# Reshaping a nanobody against a 4-oxalocrotonate tautomerase-like protein

The surface this nanobody covers is a patch of short helical stretches and glycine-containing loops, where exposed backbone lies beside a cluster of nonpolar side chains. It belongs to a 4-oxalocrotonate tautomerase-like domain-containing protein from Alphaproteobacteria. Every structure and binding outcome here comes from computation, and none has been measured.

Target sequence: MPIINISITGKPDAKLSAAIAKDITEITAKELRKDPTITAVAVNYIDPQHWFAGGKSLVDHGTNTFWLDVKVVDGTNTKLELEAYLKAIFEAFGRLLGGVHEESYAFVHEVPAAAYGYGGKTQEFRFISGRLKAA

Starting nanobody: DVQLQESGGGLVQAGGSLRLSCAASGSISSFYGMGWWRQAPGKEREFVARISRFGSIMLADSVKGRFTISIDSAENTLALQMNRLKPEDTAVYYCFAQDSSRYWGQGTQVTVSS

Backbone model:
């Protein structure tokens, strides 16, 4: 159920996007225990001359970077799972991008089940529907 | 125990070309990425070019359109093709490679005469 929005430095490359989506989906399944068949990933490319860390462009740093936002239902992951996830994400982008700047950010946004969803239904609706079927 | 060895530096007239090579003691496919930095006398080391093992390339603005970076897996080398060289390209050029650590070569001198 997670939606993952990723920005990286570089030029659009469908082969790299597919590799990122595959690895990030697998990490999200392993570390956050989310169903990979309903995990969405979008990859955005930003020219490194338009991305800054510490006031210097990523071209001047001579390195790549990433920004990852994942949204999950609130209360479904522990802080130890979140810690392992952030570590795995940083290491994966290091391999995928040929090294990354230390100021590469990942955010896990914990969202109330009533406030987000997919397919035109809230996550709360899907939870309650599943509970009613089990009753 | 990664060792990087640059070669191909030298003296060239402005407008000329040089090809730098960097050989690694281990397989270059094991690095996340490789690249080139340079240092002119009295200046700080500056970024020139890098390539990731997925083929993503970054070039400094000052060398775009003139320099090309590539990996030759068969020769286990990183290359920098430098065309239309200018006197301001004069510097010691350093190869670097990165996995979880960063590794530097000893440098090779490139001198571009006017």
């Amino acid at each position: 159920m997670p939606i993952i929005n990723i920005s990286i430095t570089g030029k659009p490359d469908a082969k790299l996007s597919a590799a990122i989506a595959k690895d990030i989906t697998e990490i999200t399944a392993k570390e956050l225990r989310k169903d990979p068949t309903i995990t969405a990933v979008a990859v955005n490319y930003i020219d490194p001359q338009h991305w800054f860390a510490g006031g210097k462009s990523l071209v001047d740093h001579g390195t790549n970077t990433f920004w990852l936002d994942v949204k999950v239902v609130d209360g479904t992951n522990t802080k130890l799972e979140l810690e392992a996830y952030l570590k795995a994400i940083f290491e994966a982008f290091g391999r995928l991008l040929g090294g990354v700047h230390e100021e590469s950010y990942a955010f896990v946004h914990e969202v109330p089940a009533a406030a987000y969803g997919y397919g035109g239904k809230t996550q709360e609706f899907r939870f309650i529907s599943g509970r009613l079927k089990a009753a | 125990d990664v060792q990087l060895q640059e070669s191909g530096g030298g003296l060239v007239q402005a407008g000329g070309s040089l090809r730098l090579s960097c050989a690694a003691s281990g397989s270059i496919s094991s690095f996340y990425g490789m690249g080139w930095w340079r240092q002119a006398p009295g200046k700080e080391r500056e970024f020139v070019a890098r390539i990731s093992r997925f083929g993503s390339i970054m070039l400094a603005d000052s060398v775009k359109g003139r320099f090309t970076i590539s990996i030759d897996s068969a020769e286990n080398t990183l290359a920098l093709q430098m065309n239309r060289l200018k006197p301001e390209d004069t510097a010691v050029y350093y190869c670097f490679a990165q996995d979880s650590s960063r590794y530097w070569g000893q440098g090779t001198q490139v001198t571009v005469s006017s």

Residues are numbered sequentially along each chain, without an antibody numbering scheme. In the starting model, the binder's CDR1 places Tyr32 against target Gly94, Arg95 and Gly98. In CDR2, Arg50 hydrogen-bonds to the target backbone, Phe54 rests on target Leu16, Ala19 and Leu96, and Met58 lies across target Pro48 and the Gly62 loop. Framework residues Trp37 and Phe47 also meet that loop.

Each variant carries one mutation in the binder and is compared with the baseline, the best design up to that point.

## p.Arg53Tyr

With p.Arg53Tyr in CDR2, predicted affinity is much lower. Arg53 only grazes target Arg95, yet the tyrosine variant cannot be placed reliably on the target. Removing a positive charge near another arginine might seem harmless, and so faint a contact does not explain the loss.

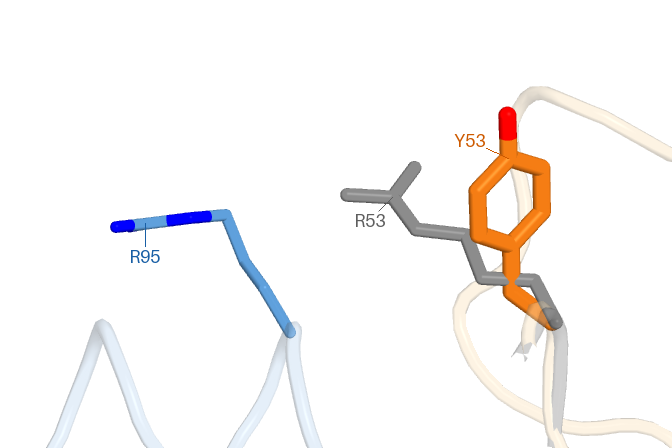
The p.Arg53Tyr variant laid onto the baseline pose near target Arg95, with the old side chain gray, the new one orange and target residues blue. Each close-up shows one of several predicted models, with close polar atoms joined by dashes; the discussion ignores those that don't recur across predictions.

## p.Tyr32Leu

The modelled interface deteriorates sharply with p.Tyr32Leu. In CDR1, Tyr32 lies against target Gly94, Arg95 and Gly98, at the end of a helix, whereas leucine yields no dependable binding pose. Glycines leave the backbone exposed for a flat ring to rest on, and a shorter, branched side chain probably covers it poorly.

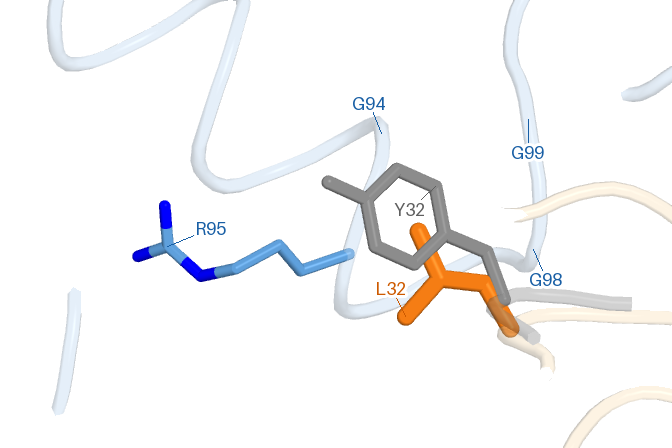
Close-up of p.Tyr32Leu with target Gly94, Arg95, Gly98 and Gly99.

## p.Tyr32Lys

At the same position, p.Tyr32Lys is computed to be strongly unfavorable. The tyrosine's contacts again give way to an uncertain placement of the nanobody. Lysine has length but no flat face, and it would bring a positive charge near target Arg95. Since neutral leucine also fares badly, the missing ring is the simpler explanation.

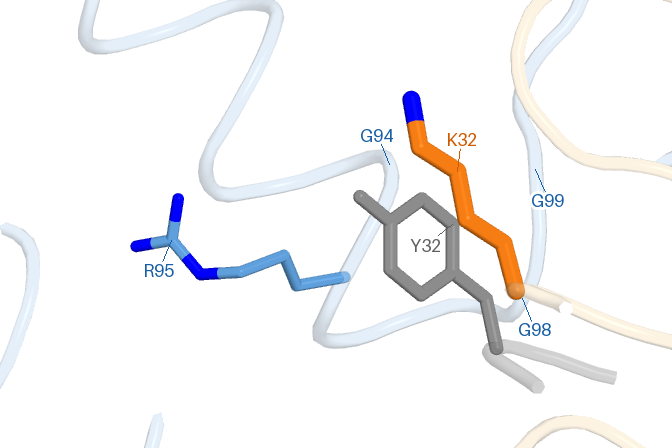
Close-up of p.Tyr32Lys beside target Gly94, Arg95, Gly98 and Gly99.

## p.Gly33Ala

Computed binding goes down with p.Gly33Ala, one step along CDR1. Binder Gly33 just brushes target Gly98, and alanine's methyl group turns this into a fuller contact. More contact is not always better: the methyl may crowd a close approach between the chains, or restrict a backbone shape that glycine allows.

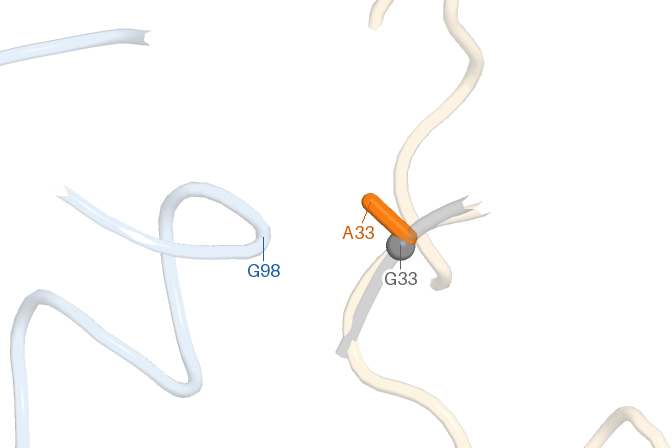
Close-up of p.Gly33Ala with target Gly98.

## p.Tyr32Trp

Predicted affinity is higher with p.Tyr32Trp. Tryptophan meets the same target residues as tyrosine: Gly94, Arg95 and Gly98. Its larger ring system plausibly covers more of the exposed backbone and the arginine side chain, which fits the poor showing of both nonaromatic replacements. Trp32 is carried into the baseline.

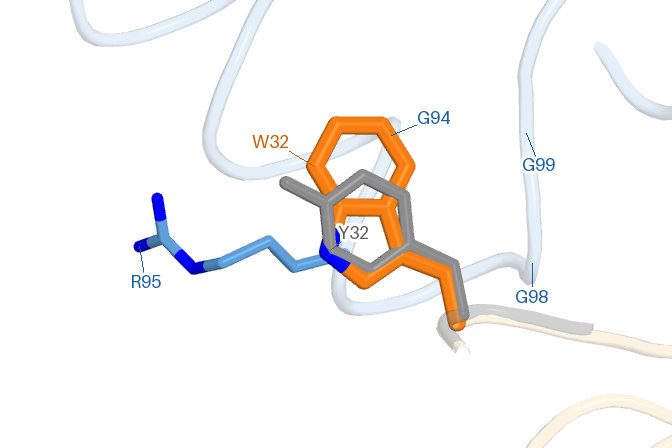
Close-up of p.Tyr32Trp against target Gly94, Arg95, Gly98 and Gly99.

## p.Ser56Tyr

In CDR2, p.Ser56Tyr is expected to hurt considerably. Ser56 has only a glancing contact with target Leu16. Tyrosine hydrogen-bonds to the backbone of target Thr9 and Gly10 and leans on Gly10 and Asn64, but binder Phe54 loses its contacts with target Leu16 and Ala19. The new ring seems to gain its interactions by unseating a neighbor from a more valuable nonpolar patch.

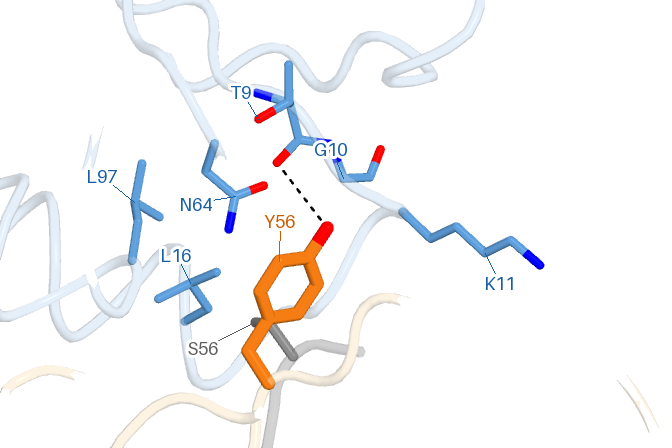
Close-up of p.Ser56Tyr among target Thr9, Gly10, Lys11, Leu16, Asn64 and Leu97.

## p.Arg50Tyr

Computed binding drops steeply with p.Arg50Tyr. From CDR2, Arg50 bridges two target loops, hydrogen-bonding to the backbone of Gly62 and Gly98 while lying against Thr63. With tyrosine, the prediction settles on no trustworthy arrangement. Arginine can donate hydrogen bonds in several directions, and a single hydroxyl on a rigid ring is unlikely to reproduce that bridge.

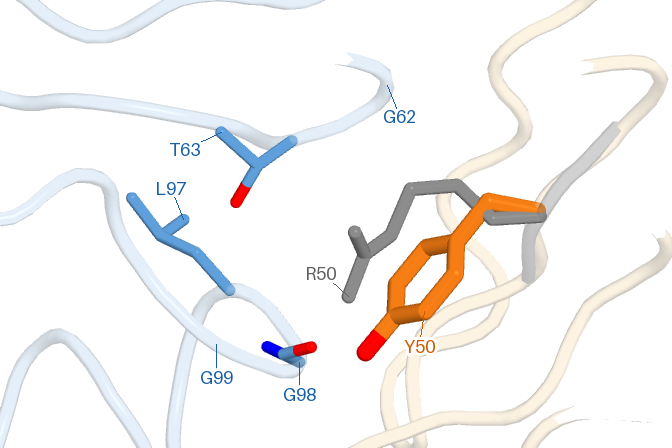
The p.Arg50Tyr variant laid onto the baseline pose, with target Gly62, Thr63, Leu97, Gly98 and Gly99.

## p.Met58Tyr

The mutation p.Met58Tyr is computed to be highly unfavorable. Met58, in CDR2, fits against target Pro48 and the Gly62 loop, which continues through Thr63 and Asn64. The tyrosine variant has no convincing bound pose. Methionine is slender and can bend along an uneven surface, where a broad, stiff ring may not fit.

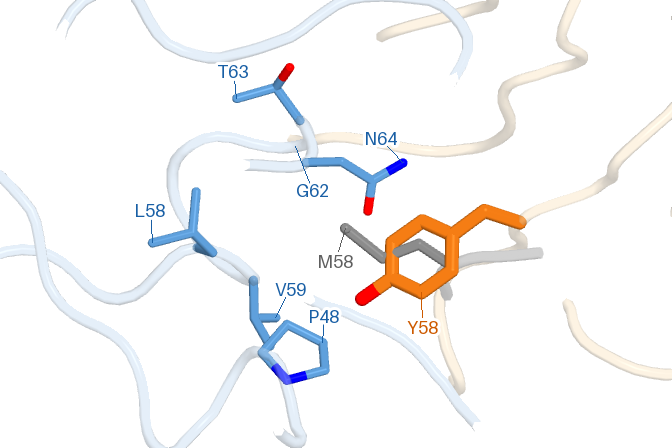
Close-up of p.Met58Tyr with target Pro48, Leu58, Val59, Gly62, Thr63 and Asn64.

## p.Gly33Glu

Back in CDR1, p.Gly33Glu leaves predicted affinity far lower. The light contact between binder Gly33 and target Gly98 is replaced by a complex too uncertain to interpret. Alanine already carries a cost here, so a larger, charged side chain probably worsens the same shortage of room.

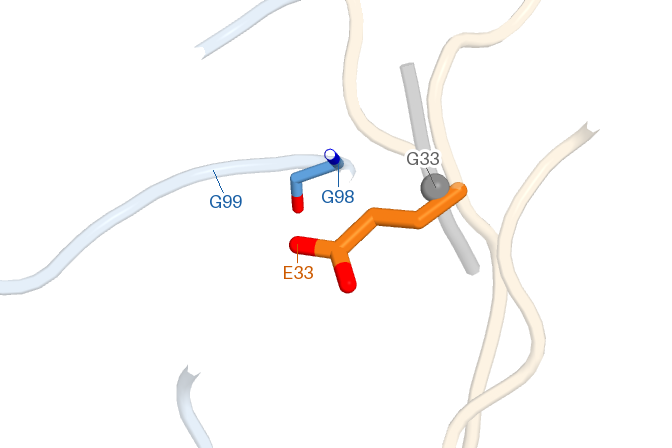
Close-up of p.Gly33Glu near target Gly98 and Gly99.

## p.Met58Thr

With p.Met58Thr, the modelled interface deteriorates badly. Methionine's fit against target Pro48 and the Gly62 loop has no reliable counterpart in this variant. Threonine is short, polar and branched close to the backbone, so it may fall short of the surface. Alongside tyrosine, it suggests that the site needs both reach and flexibility.

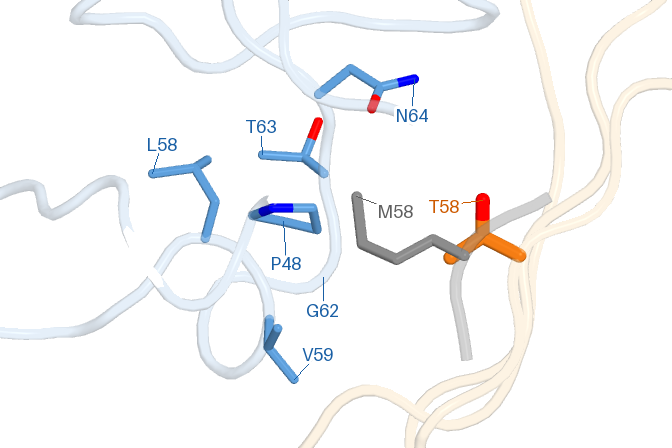
Close-up of p.Met58Thr with target Pro48, Leu58, Val59, Gly62, Thr63 and Asn64.

## p.Ser101Gly

Computed binding stays about level with p.Ser101Gly. Neither serine nor glycine at this CDR3 position keeps a consistent contact with the target, so there is little to gain or lose directly. The baseline retains Ser101.

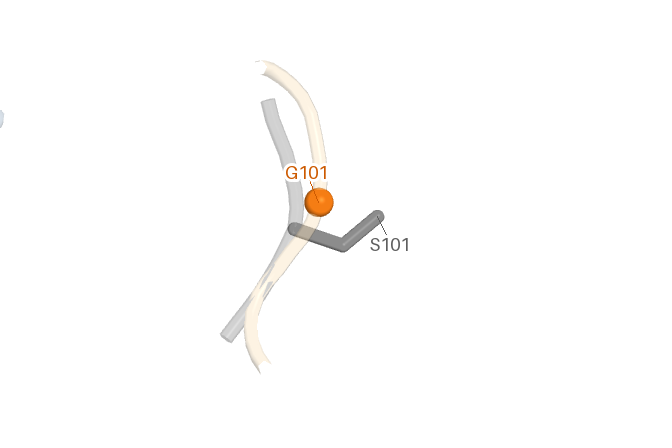
Close-up of p.Ser101Gly, with no target residue near enough to be drawn.

## p.Ser56Gln

The modelled interface improves with p.Ser56Gln. Where serine only skims target Leu16, glutamine rests against it and hydrogen-bonds to the backbone of target Lys11. Binder Phe54 keeps the contacts it loses in the tyrosine variant. A narrow, flexible side chain with a polar tip appears able to reach the loop without disturbing its neighbor. Gln56 joins Trp32 in the baseline.

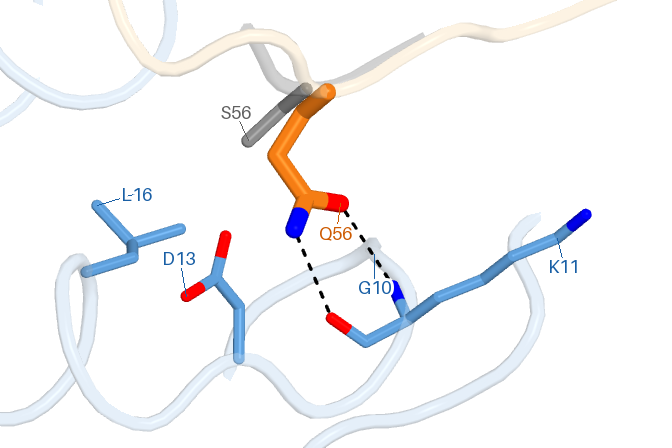
Close-up of p.Ser56Gln with target Gly10, Lys11, Asp13 and Leu16.

## p.Gln98Gly

In CDR3, p.Gln98Gly is expected to hurt a great deal. Binder Gln98 lightly touches target Gly98 and Gly99, and the replacement keeps only the faint contact with target Gly98. Elsewhere, binder Trp32 loses target Gly94, and binder Trp37 loses target Gly62. The glutamine may therefore support the shape or seating of the binding face more than its own contacts suggest.

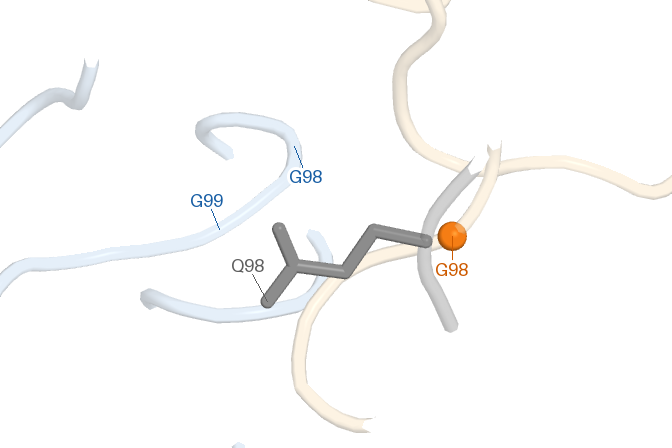
Close-up of the binder's p.Gln98Gly beside target Gly98 and Gly99.

## p.Gln56Phe

Predicted affinity is substantially lower with p.Gln56Phe. Phenylalanine still meets target Leu16, but it cannot make glutamine's hydrogen bond to the Lys11 backbone. Binder Phe54 also comes away from target Leu16 and Ala19, just as it does with tyrosine at position 56. Both results suggest that a ring here interferes with the one already in place.

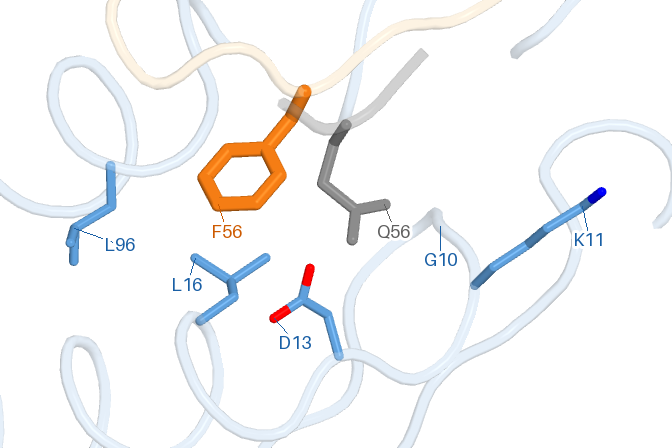
Close-up of p.Gln56Phe with target Gly10, Lys11, Asp13, Leu16 and Leu96.

## p.Met58Arg

With p.Met58Arg, computed binding goes down by a wide margin. In the current baseline, Met58 contacts target Pro48 and Gly62. Arginine keeps Pro48 and adds hydrogen bonds to the backbone of target Leu58 and Thr63, but gives up Gly62. Those bonds may not repay the cost of partly burying a charge. Taken with tyrosine and threonine, this suggests that the side chain should be nonpolar as well as long and flexible.

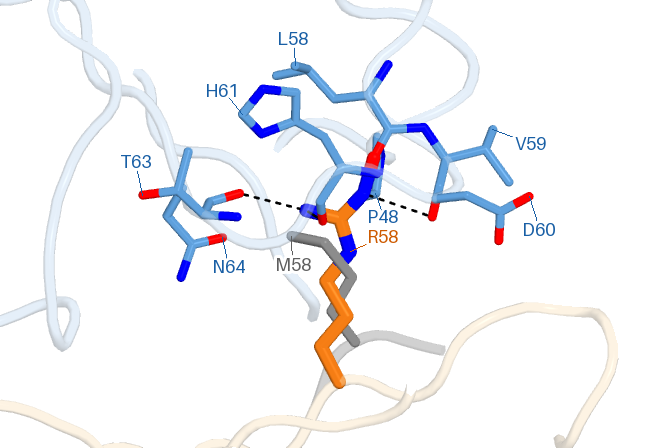
Close-up of p.Met58Arg with target Pro48, Leu58, Val59, Asp60, His61, Thr63 and Asn64.

## The resulting nanobody

The best design overall carries p.Tyr32Trp and p.Ser56Gln, each of which raises computed binding when introduced. Its predicted affinity is much higher than that of the starting nanobody, and its interface is modelled with confidence.

Final sequence: DVQLQESGGGLVQAGGSLRLSCAASGSISSFWGMGWWRQAPGKEREFVARISRFGQIMLADSVKGRFTISIDSAENTLALQMNRLKPEDTAVYYCFAQDSSRYWGQGTQVTVSS

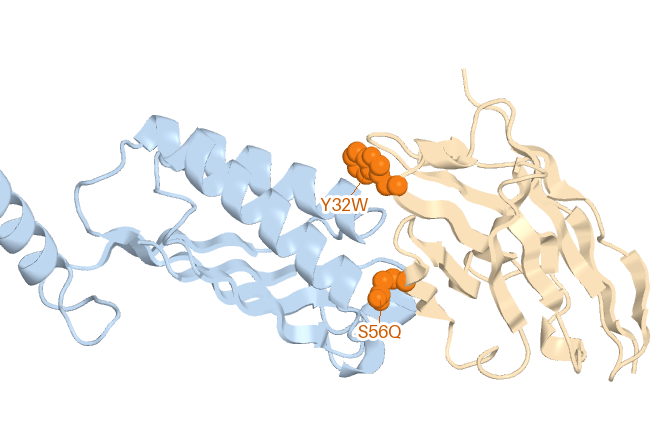
The whole final complex, with the target pale blue, the binder pale orange and the changed side chains, Trp32 and Gln56, as orange spheres.

## What this target wants from a binder

The predictions favor a broad aromatic side chain at binder position 32, with tryptophan the best of those tried over target Gly94, Arg95 and Gly98. Next door, they favor leaving position 33 as glycine. Binder Arg50 supplies the hydrogen-bond donors that link the target's Gly62 and Gly98 loops, and the long, flexible, nonpolar Met58 suits target Pro48 and Gly62.

On the target's Leu16, Ala19 and Leu96 patch, the models favor keeping binder Phe54 seated, with a slim polar glutamine at position 56 reaching the target's Lys11 backbone. Binder Trp37 and Phe47 complete the contact around target Gly62, although they, like Phe54, are never mutated here.

The computed outcomes argue against rings at binder positions 50, 56 and 58, against threonine or arginine at 58, and against removing the ring at 32. They also favor retaining binder Arg53 and Gln98 despite their light contacts. On this surface, a new hydrogen bond is expected to help when the surrounding fit survives it.